# Swapping residues in a minibinder for a homeodomain protein

The target is the homeodomain phBC6A51-type domain-containing protein from Desulfobacteraceae.

Target sequence: MSQNRYQTEHLTGKRLKGVKALLTTDSIEEAAKAAGVVRNTLYRWLKEEVFTKELSKAKRQMVQYSILKLQRSTKDAVQALSEICRDKDGTASARVAAAREILATSLKAIEIEELEARIEKLEQKIEKER

Starting binder sequence: MRRDRLSRRSQRRVKRLFEKIARDHIRDLRELGFDPSPRKLRRLRREVDRAIDRAPGSVPGFVPAFRAFIIFLIFFVV

Every structure here, and every gain, loss or tie, is a computed estimate rather than a measurement.

## Leu73→Phe

Problem: Leu73, in the binder's third helix, rests against target Leu70. What happens with an aromatic ring in its place?

Solution: By the model, this candidate is far less likely to bind, and the starting binder remains the working design. No reliable pose emerges; the ring may be too bulky here.

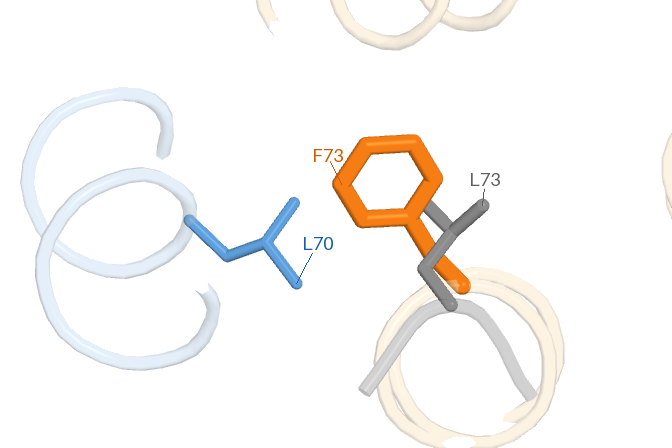
Leu73→Phe beside target Leu70, with the old side chain in gray, the new one in orange and the target in blue. Dashes in these pictures mark polar contacts in a single prediction; a bond that most other predictions lack is treated as absent in the text.

## Glu19→Arg

Problem: Glu19, in the binder's first helix, has no lasting contact with the target. Does reversing its charge matter?

Solution: It does: the model finds binding more likely, and Arg19 joins the working design. The arginine makes no lasting contact either, so the interface does not explain the gain.

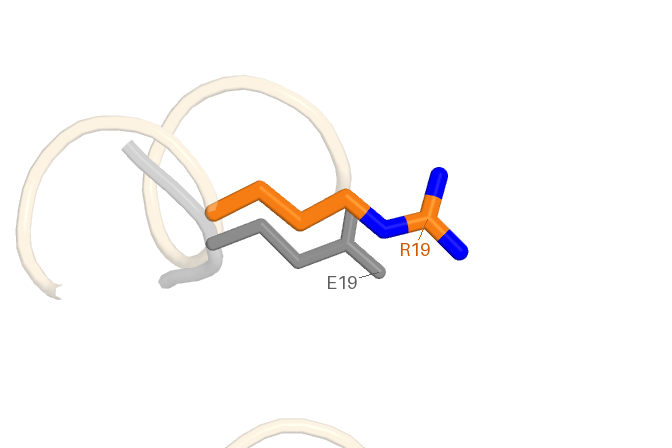
Glu19→Arg, with no target residue near enough to draw.

## Ile70→Gln/Ile71→Leu

Problem: In the third helix, binder Ile70 lies against target Leu70, while binder Ile71 grazes target Arg118. How do glutamine and leucine compare?

Solution: Predicted binding is about as likely as before, so neither swap is kept. Gln70 still meets target Leu70 and hydrogen-bonds to its backbone and to target Ser73 and Thr74, while Leu71 has no steady partner. The new bonds may only repay the cost of burying a polar group.

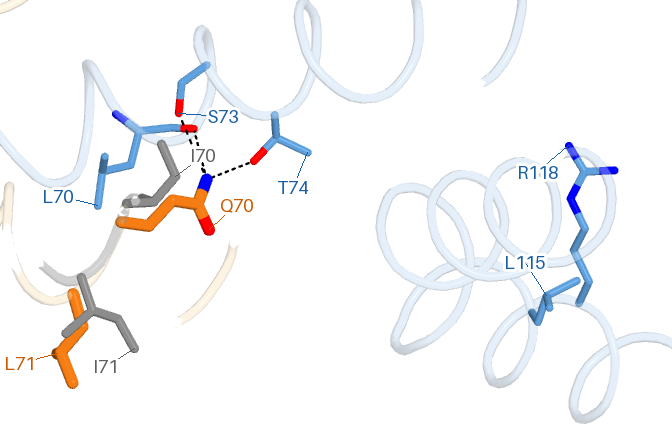
Ile70→Gln/Ile71→Leu with target Leu70, Ser73, Thr74 and Arg118.

## His25→Phe/Ile74→Val

Problem: Binder His25, in the first helix, touches target Ser66. Binder Ile74, in the third, meets target Ser66, Ile67 and Ile119. What do a nonpolar ring and a shorter branch do?

Solution: The modelled chance of binding falls, and both are dropped. Phe25 adds a contact with target Leu70, while Val74 loses target Ser66. That loss may outweigh the gain, but the pair does not separate the effects.

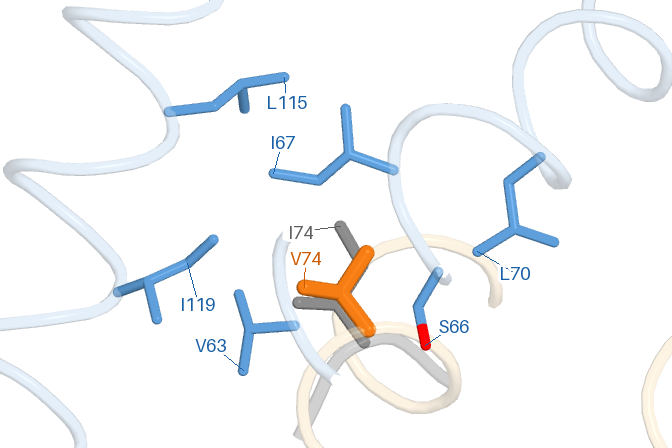
Ile74→Val among target Ser66, Ile67 and Ile119.

## Ile21→Tyr/Phe66→Tyr

Problem: Binder Ile21, in the first helix, and Phe66, in the third, both touch target Ser73, and the ring also covers target Thr74 and Ala77. How do two tyrosines fare?

Solution: The model rates binding far less likely and cannot place the binder with confidence. Added bulk or a buried hydroxyl could be responsible, and neither swap stays.

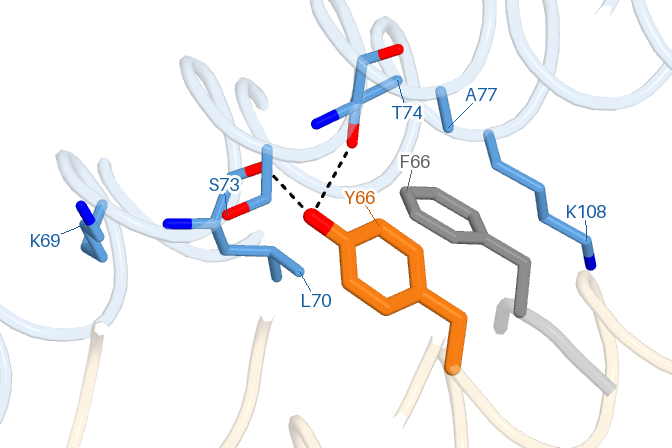
Phe66→Tyr near target Ser73, Thr74 and Ala77.

## Asp28→Ala

Problem: Binder Asp28, in the first helix, leans on target Tyr65 and forms a salt bridge with target Lys69. What follows from trimming it to alanine?

Solution: Binding becomes much less likely in the model, so aspartate stays. Ala28 touches both residues but cannot pair with a charge, which suggests that an acid near the lysine matters.

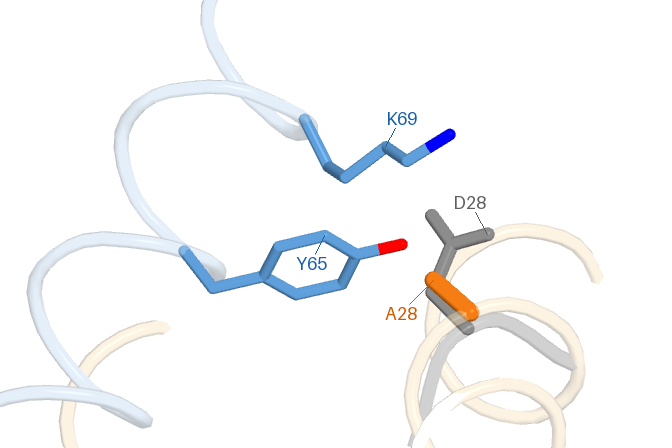
Asp28→Ala facing target Tyr65 and Lys69.

## Val14→Ile/Ile21→Leu

Problem: Along the first helix, binder Val14 brushes target Ile84, and binder Ile21 sits on target Ser73. What comes of two conservative swaps?

Solution: This candidate is predicted to be far less likely to bind and is set aside. Ile14 settles against target Ile84 and Leu21 still meets target Ser73, leaving the drop unexplained by contacts.

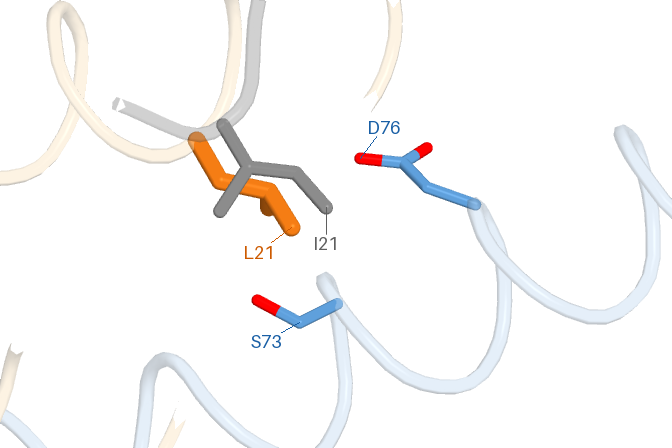
Ile21→Leu beside target Ser73 and Asp76.

## Leu32→Arg/Phe34→Leu

Problem: Binder Leu32, late in the first helix, touches target Tyr65. Phe34, in the following loop, covers target Leu23, Thr24 and Met62. How do arginine and leucine serve here?

Solution: Together they make binding more likely, by the model, and both enter the working design. Arg32 spans target Met62 and Tyr65, and Leu34 meets target Lys20, Thr24 and Met62. Binder Ser37 and Lys40 also gain contacts along target Thr24 to Asp26. The loop may sit more snugly, though neither swap earns the credit alone.

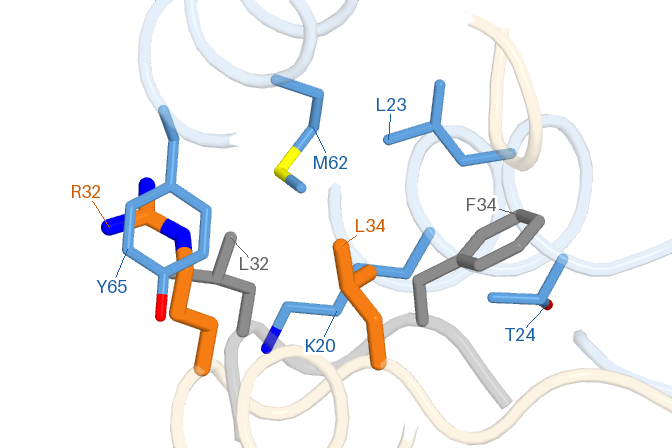
Leu32→Arg/Phe34→Leu with target Lys20, Leu23, Thr24, Met62 and Tyr65.

## Arg13→Ser/His25→Phe

Problem: In the first helix, binder Arg13 forms a salt bridge with target Glu83, and binder His25 now rests on target Leu70. What do serine and phenylalanine change?

Solution: The predicted likelihood of binding rises, and both are carried forward. Ser13 hydrogen-bonds to target Glu83 while binder Arg16 takes over the salt bridge. Phe25 covers target Ser66 and Leu70, plausibly suiting the nonpolar leucine. It also appeared in a losing pair, however, so its own contribution is uncertain.

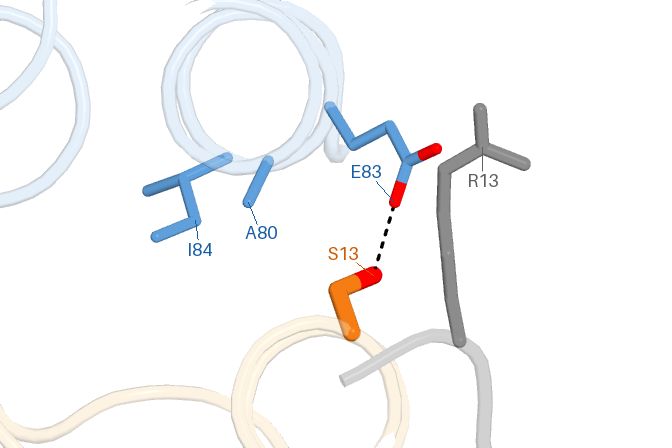
Arg13→Ser near target Ala80, Glu83 and Ile84.

## Lys20→Arg/Asp49→Glu

Problem: Binder Lys20, in the first helix, lies against target Asp76 in a salt bridge. Binder Asp49, in the second, has no steady partner. What if both grow but keep their charges?

Solution: The model makes binding far less likely, and the working design stands. Arg20 keeps the bridge without the packing, and binder Ser13, Arg16 and Leu17 lose contacts, hinting at a shifted helix. Glu49 finds no partner.

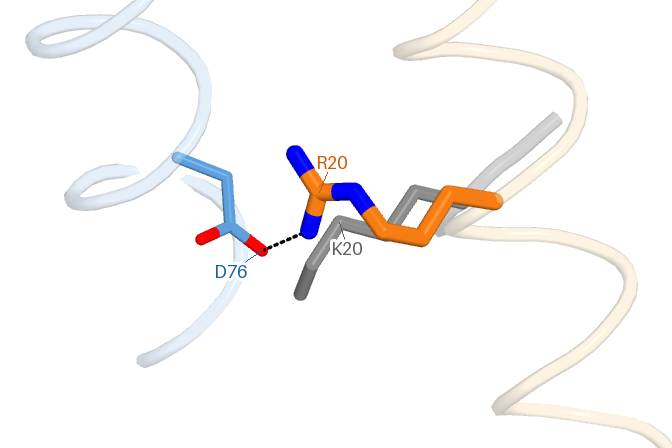
Lys20→Arg opposite target Asp76.

## Ser7→Thr/Ile21→His

Problem: Ser7, in the binder's opening loop, hydrogen-bonds to target Asp87 and touches target Asp89. Binder Ile21 meets target Ser73. How do threonine and histidine fare?

Solution: Binding is computed to be much less likely, so both are discarded. With no dependable pose, a poor fit for the polar ring is only a guess.

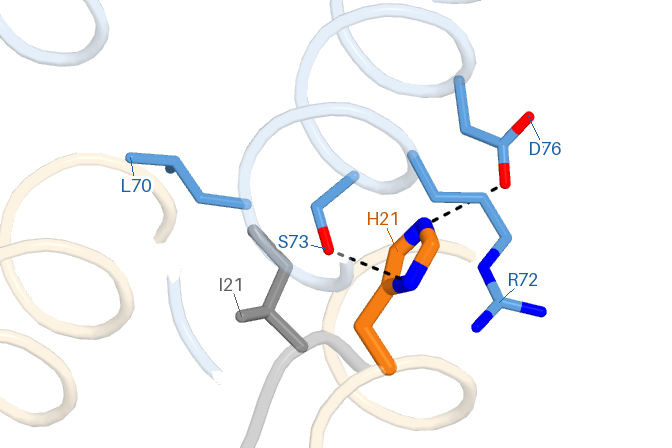
Ile21→His among target Leu70, Arg72, Ser73 and Asp76.

## Lys20→Arg/Ile21→His

Problem: Binder Lys20 pairs with target Asp76, and its neighbour Ile21 touches target Ser73. What happens when arginine and histidine arrive together?

Solution: The candidate is far less likely to bind, by the model, and is not kept. Its placement is uncertain. Every candidate replacing Ile21 has fallen sharply, suggesting that its shape matters, though each carries a second swap.

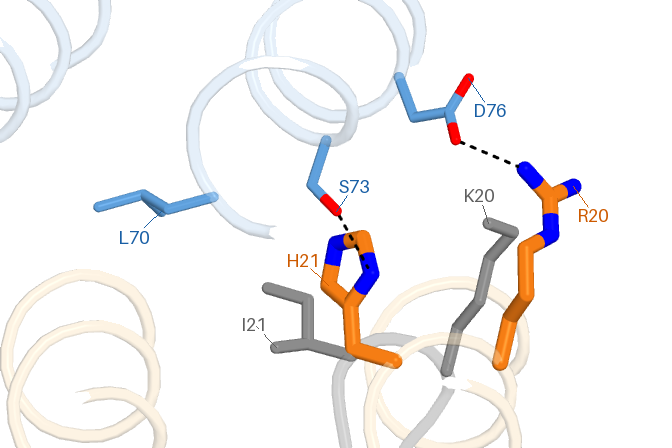
Lys20→Arg/Ile21→His with target Leu70, Ser73 and Asp76.

## Val14→Ile/Lys20→Arg

Problem: Binder Val14 skims target Ile84, while binder Lys20 bridges to target Asp76. What does enlarging both do?

Solution: Binding is less likely in the model, and neither swap is retained. Ile14 still only skims its partner, and Arg20 scarcely reaches target Asp76. Binder Arg16 also loses its bridge to target Glu83, so poorer charge pairing may contribute.

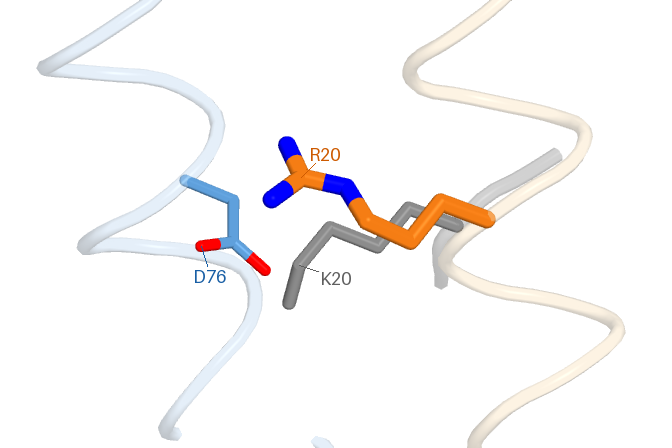
Lys20→Arg beside target Asp76.

## Lys20→Arg

Problem: Binder Lys20 offers target Asp76 both packing and a positive charge. What does arginine do on its own?

Solution: It leaves the binder far less likely to bind, by the model, so lysine stays. Arg20 preserves both interactions, yet binder Ser13 and Arg16 again lose contacts with target Glu83, and binder Leu17 leaves target Ala77. The recurring pattern suggests that accommodating arginine's broad tip unsettles the preceding turns of the helix.

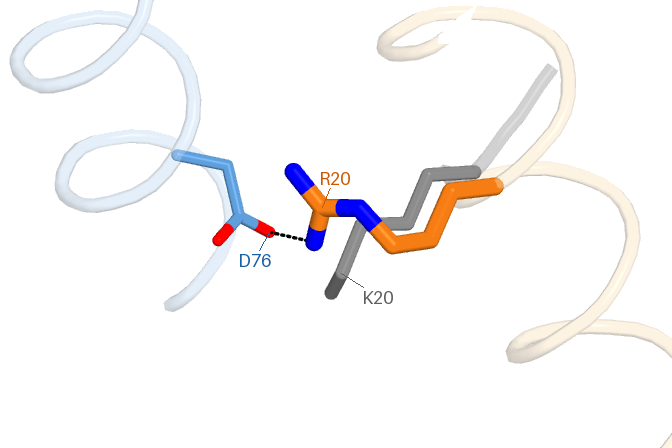
The single swap Lys20→Arg with target Asp76.

## Asp28→Gly/Val77→Asn

Problem: Binder Asp28 contacts target Tyr65 and Lys69, and Val77, in the binder's tail, touches target Met62. What do glycine and asparagine bring?

Solution: The model judges binding less likely, and the pair is dropped. Gly28 only grazes its partners, while Asn77 keeps target Met62 and hydrogen-bonds to the backbone of target Leu23. Losing the acid is a plausible cost, as with alanine.

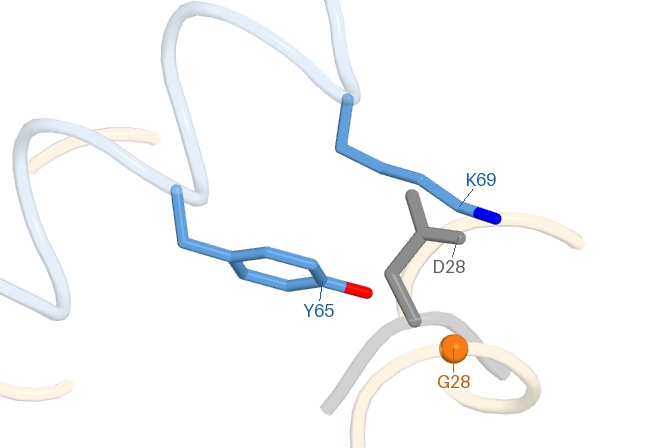
Asp28→Gly facing target Tyr65 and Lys69.

## Asp24→Glu

Problem: Binder Asp24, in the first helix, sits near another acid, target Asp76. What does a longer side chain do?

Solution: The computed chance of binding drops sharply, so aspartate remains. Glu24 is still near that like charge, and binder Ser13, Leu17 and Lys20 lose packing contacts. Its longer reach may worsen the repulsion.

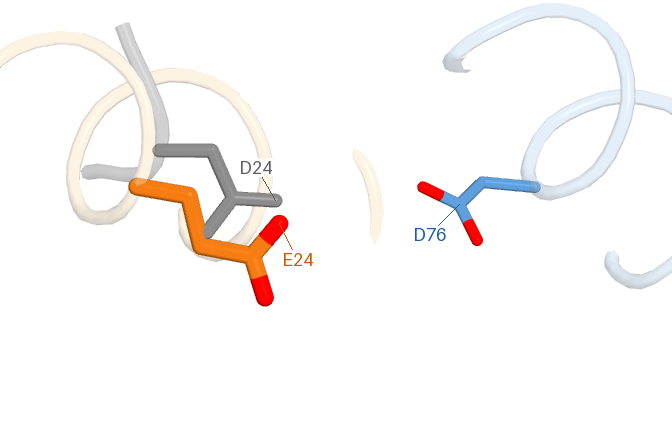
Asp24→Glu near target Asp76.

## Leu73→Ile/Val77→Ile

Problem: Binder Leu73 meets target Leu70, and binder Val77 meets target Met62. How does isoleucine suit each?

Solution: Predicted binding is much less likely, and neither is adopted. Ile77 adds target Leu23, but Ile73 merely brushes target Ser66, and both it and binder Phe25 lose target Leu70. Uncovering that leucine may be the cost.

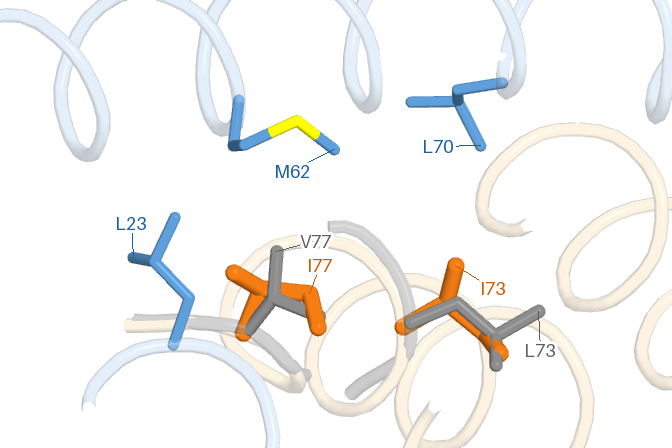
Leu73→Ile/Val77→Ile with target Leu23, Met62 and Leu70.

## Phe66→Ile/Leu73→Ala

Problem: Binder Phe66 covers target Ser73 and Ala77, and binder Leu73 touches target Leu70. What if both shrink?

Solution: By the model, binding is far less likely, and the working design is unchanged. No trustworthy pose results; smaller side chains may leave gaps in the nonpolar face.

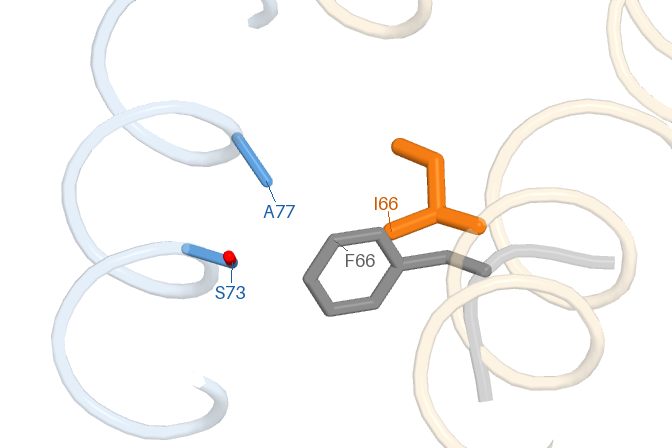
Phe66→Ile beside target Ser73 and Ala77.

## Leu17→Ser/Lys20→Glu

Problem: In the first helix, binder Leu17 lies across target Asp76, Ala77 and Ala80, while binder Lys20 pairs with that aspartate. What do serine and glutamate do?

Solution: The model finds this candidate far less likely to bind, and it is set aside. It has no reliable pose, but lost nonpolar packing and an acid facing an acid are both plausible causes.

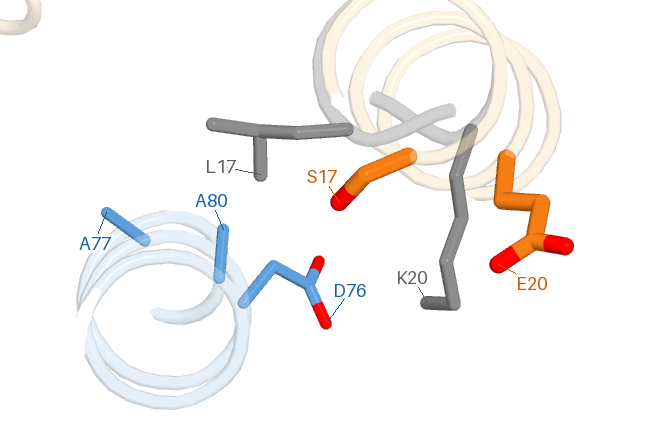
Leu17→Ser/Lys20→Glu laid onto the working design's pose, with target Asp76, Ala77 and Ala80.

## What the predictions favor

The best design carries Arg13→Ser/Glu19→Arg/His25→Phe/Leu32→Arg/Phe34→Leu and is, by the model, far more likely to bind than the start, with a confidently predicted interface.

Final sequence: MRRDRLSRRSQRSVKRLFRKIARDFIRDLRERGLDPSPRKLRRLRREVDRAIDRAPGSVPGFVPAFRAFIIFLIFFVV

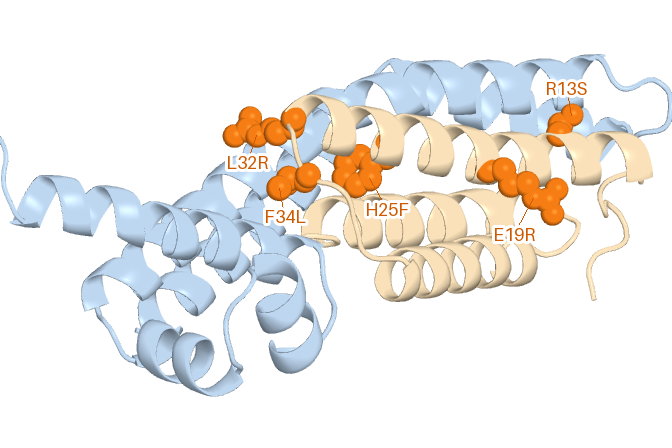
The final complex, with the target in pale blue, the binder in pale orange and the changed side chains as orange spheres.

The predictions favor a closely fitted nonpolar centre: binder Leu17, Ile21, Phe25, Phe66 and Leu73 against the target stretch from Ser66 to Ala80. Candidates that enlarge, shrink or rebranch binder Leu73 all fare poorly, whereas binder position 70 appears to tolerate a hydrogen-bonding glutamine.

Around that centre, they favor matched polar partners: binder Lys20 for target Asp76, binder Ser13 and Arg16 for target Glu83, and binder Asp28 near target Lys69. Binder Arg32 and Leu34 together suit the patch around target Met62, and binder Arg19 helps without a steady contact.

On the binder, the predictions argue against arginine at position 20, a longer acid at 24, removing the acid at 28 and, less certainly, replacing Ile21 or Phe66. Against this target, even a swap that preserves charge or nonpolar character can carry a large predicted cost.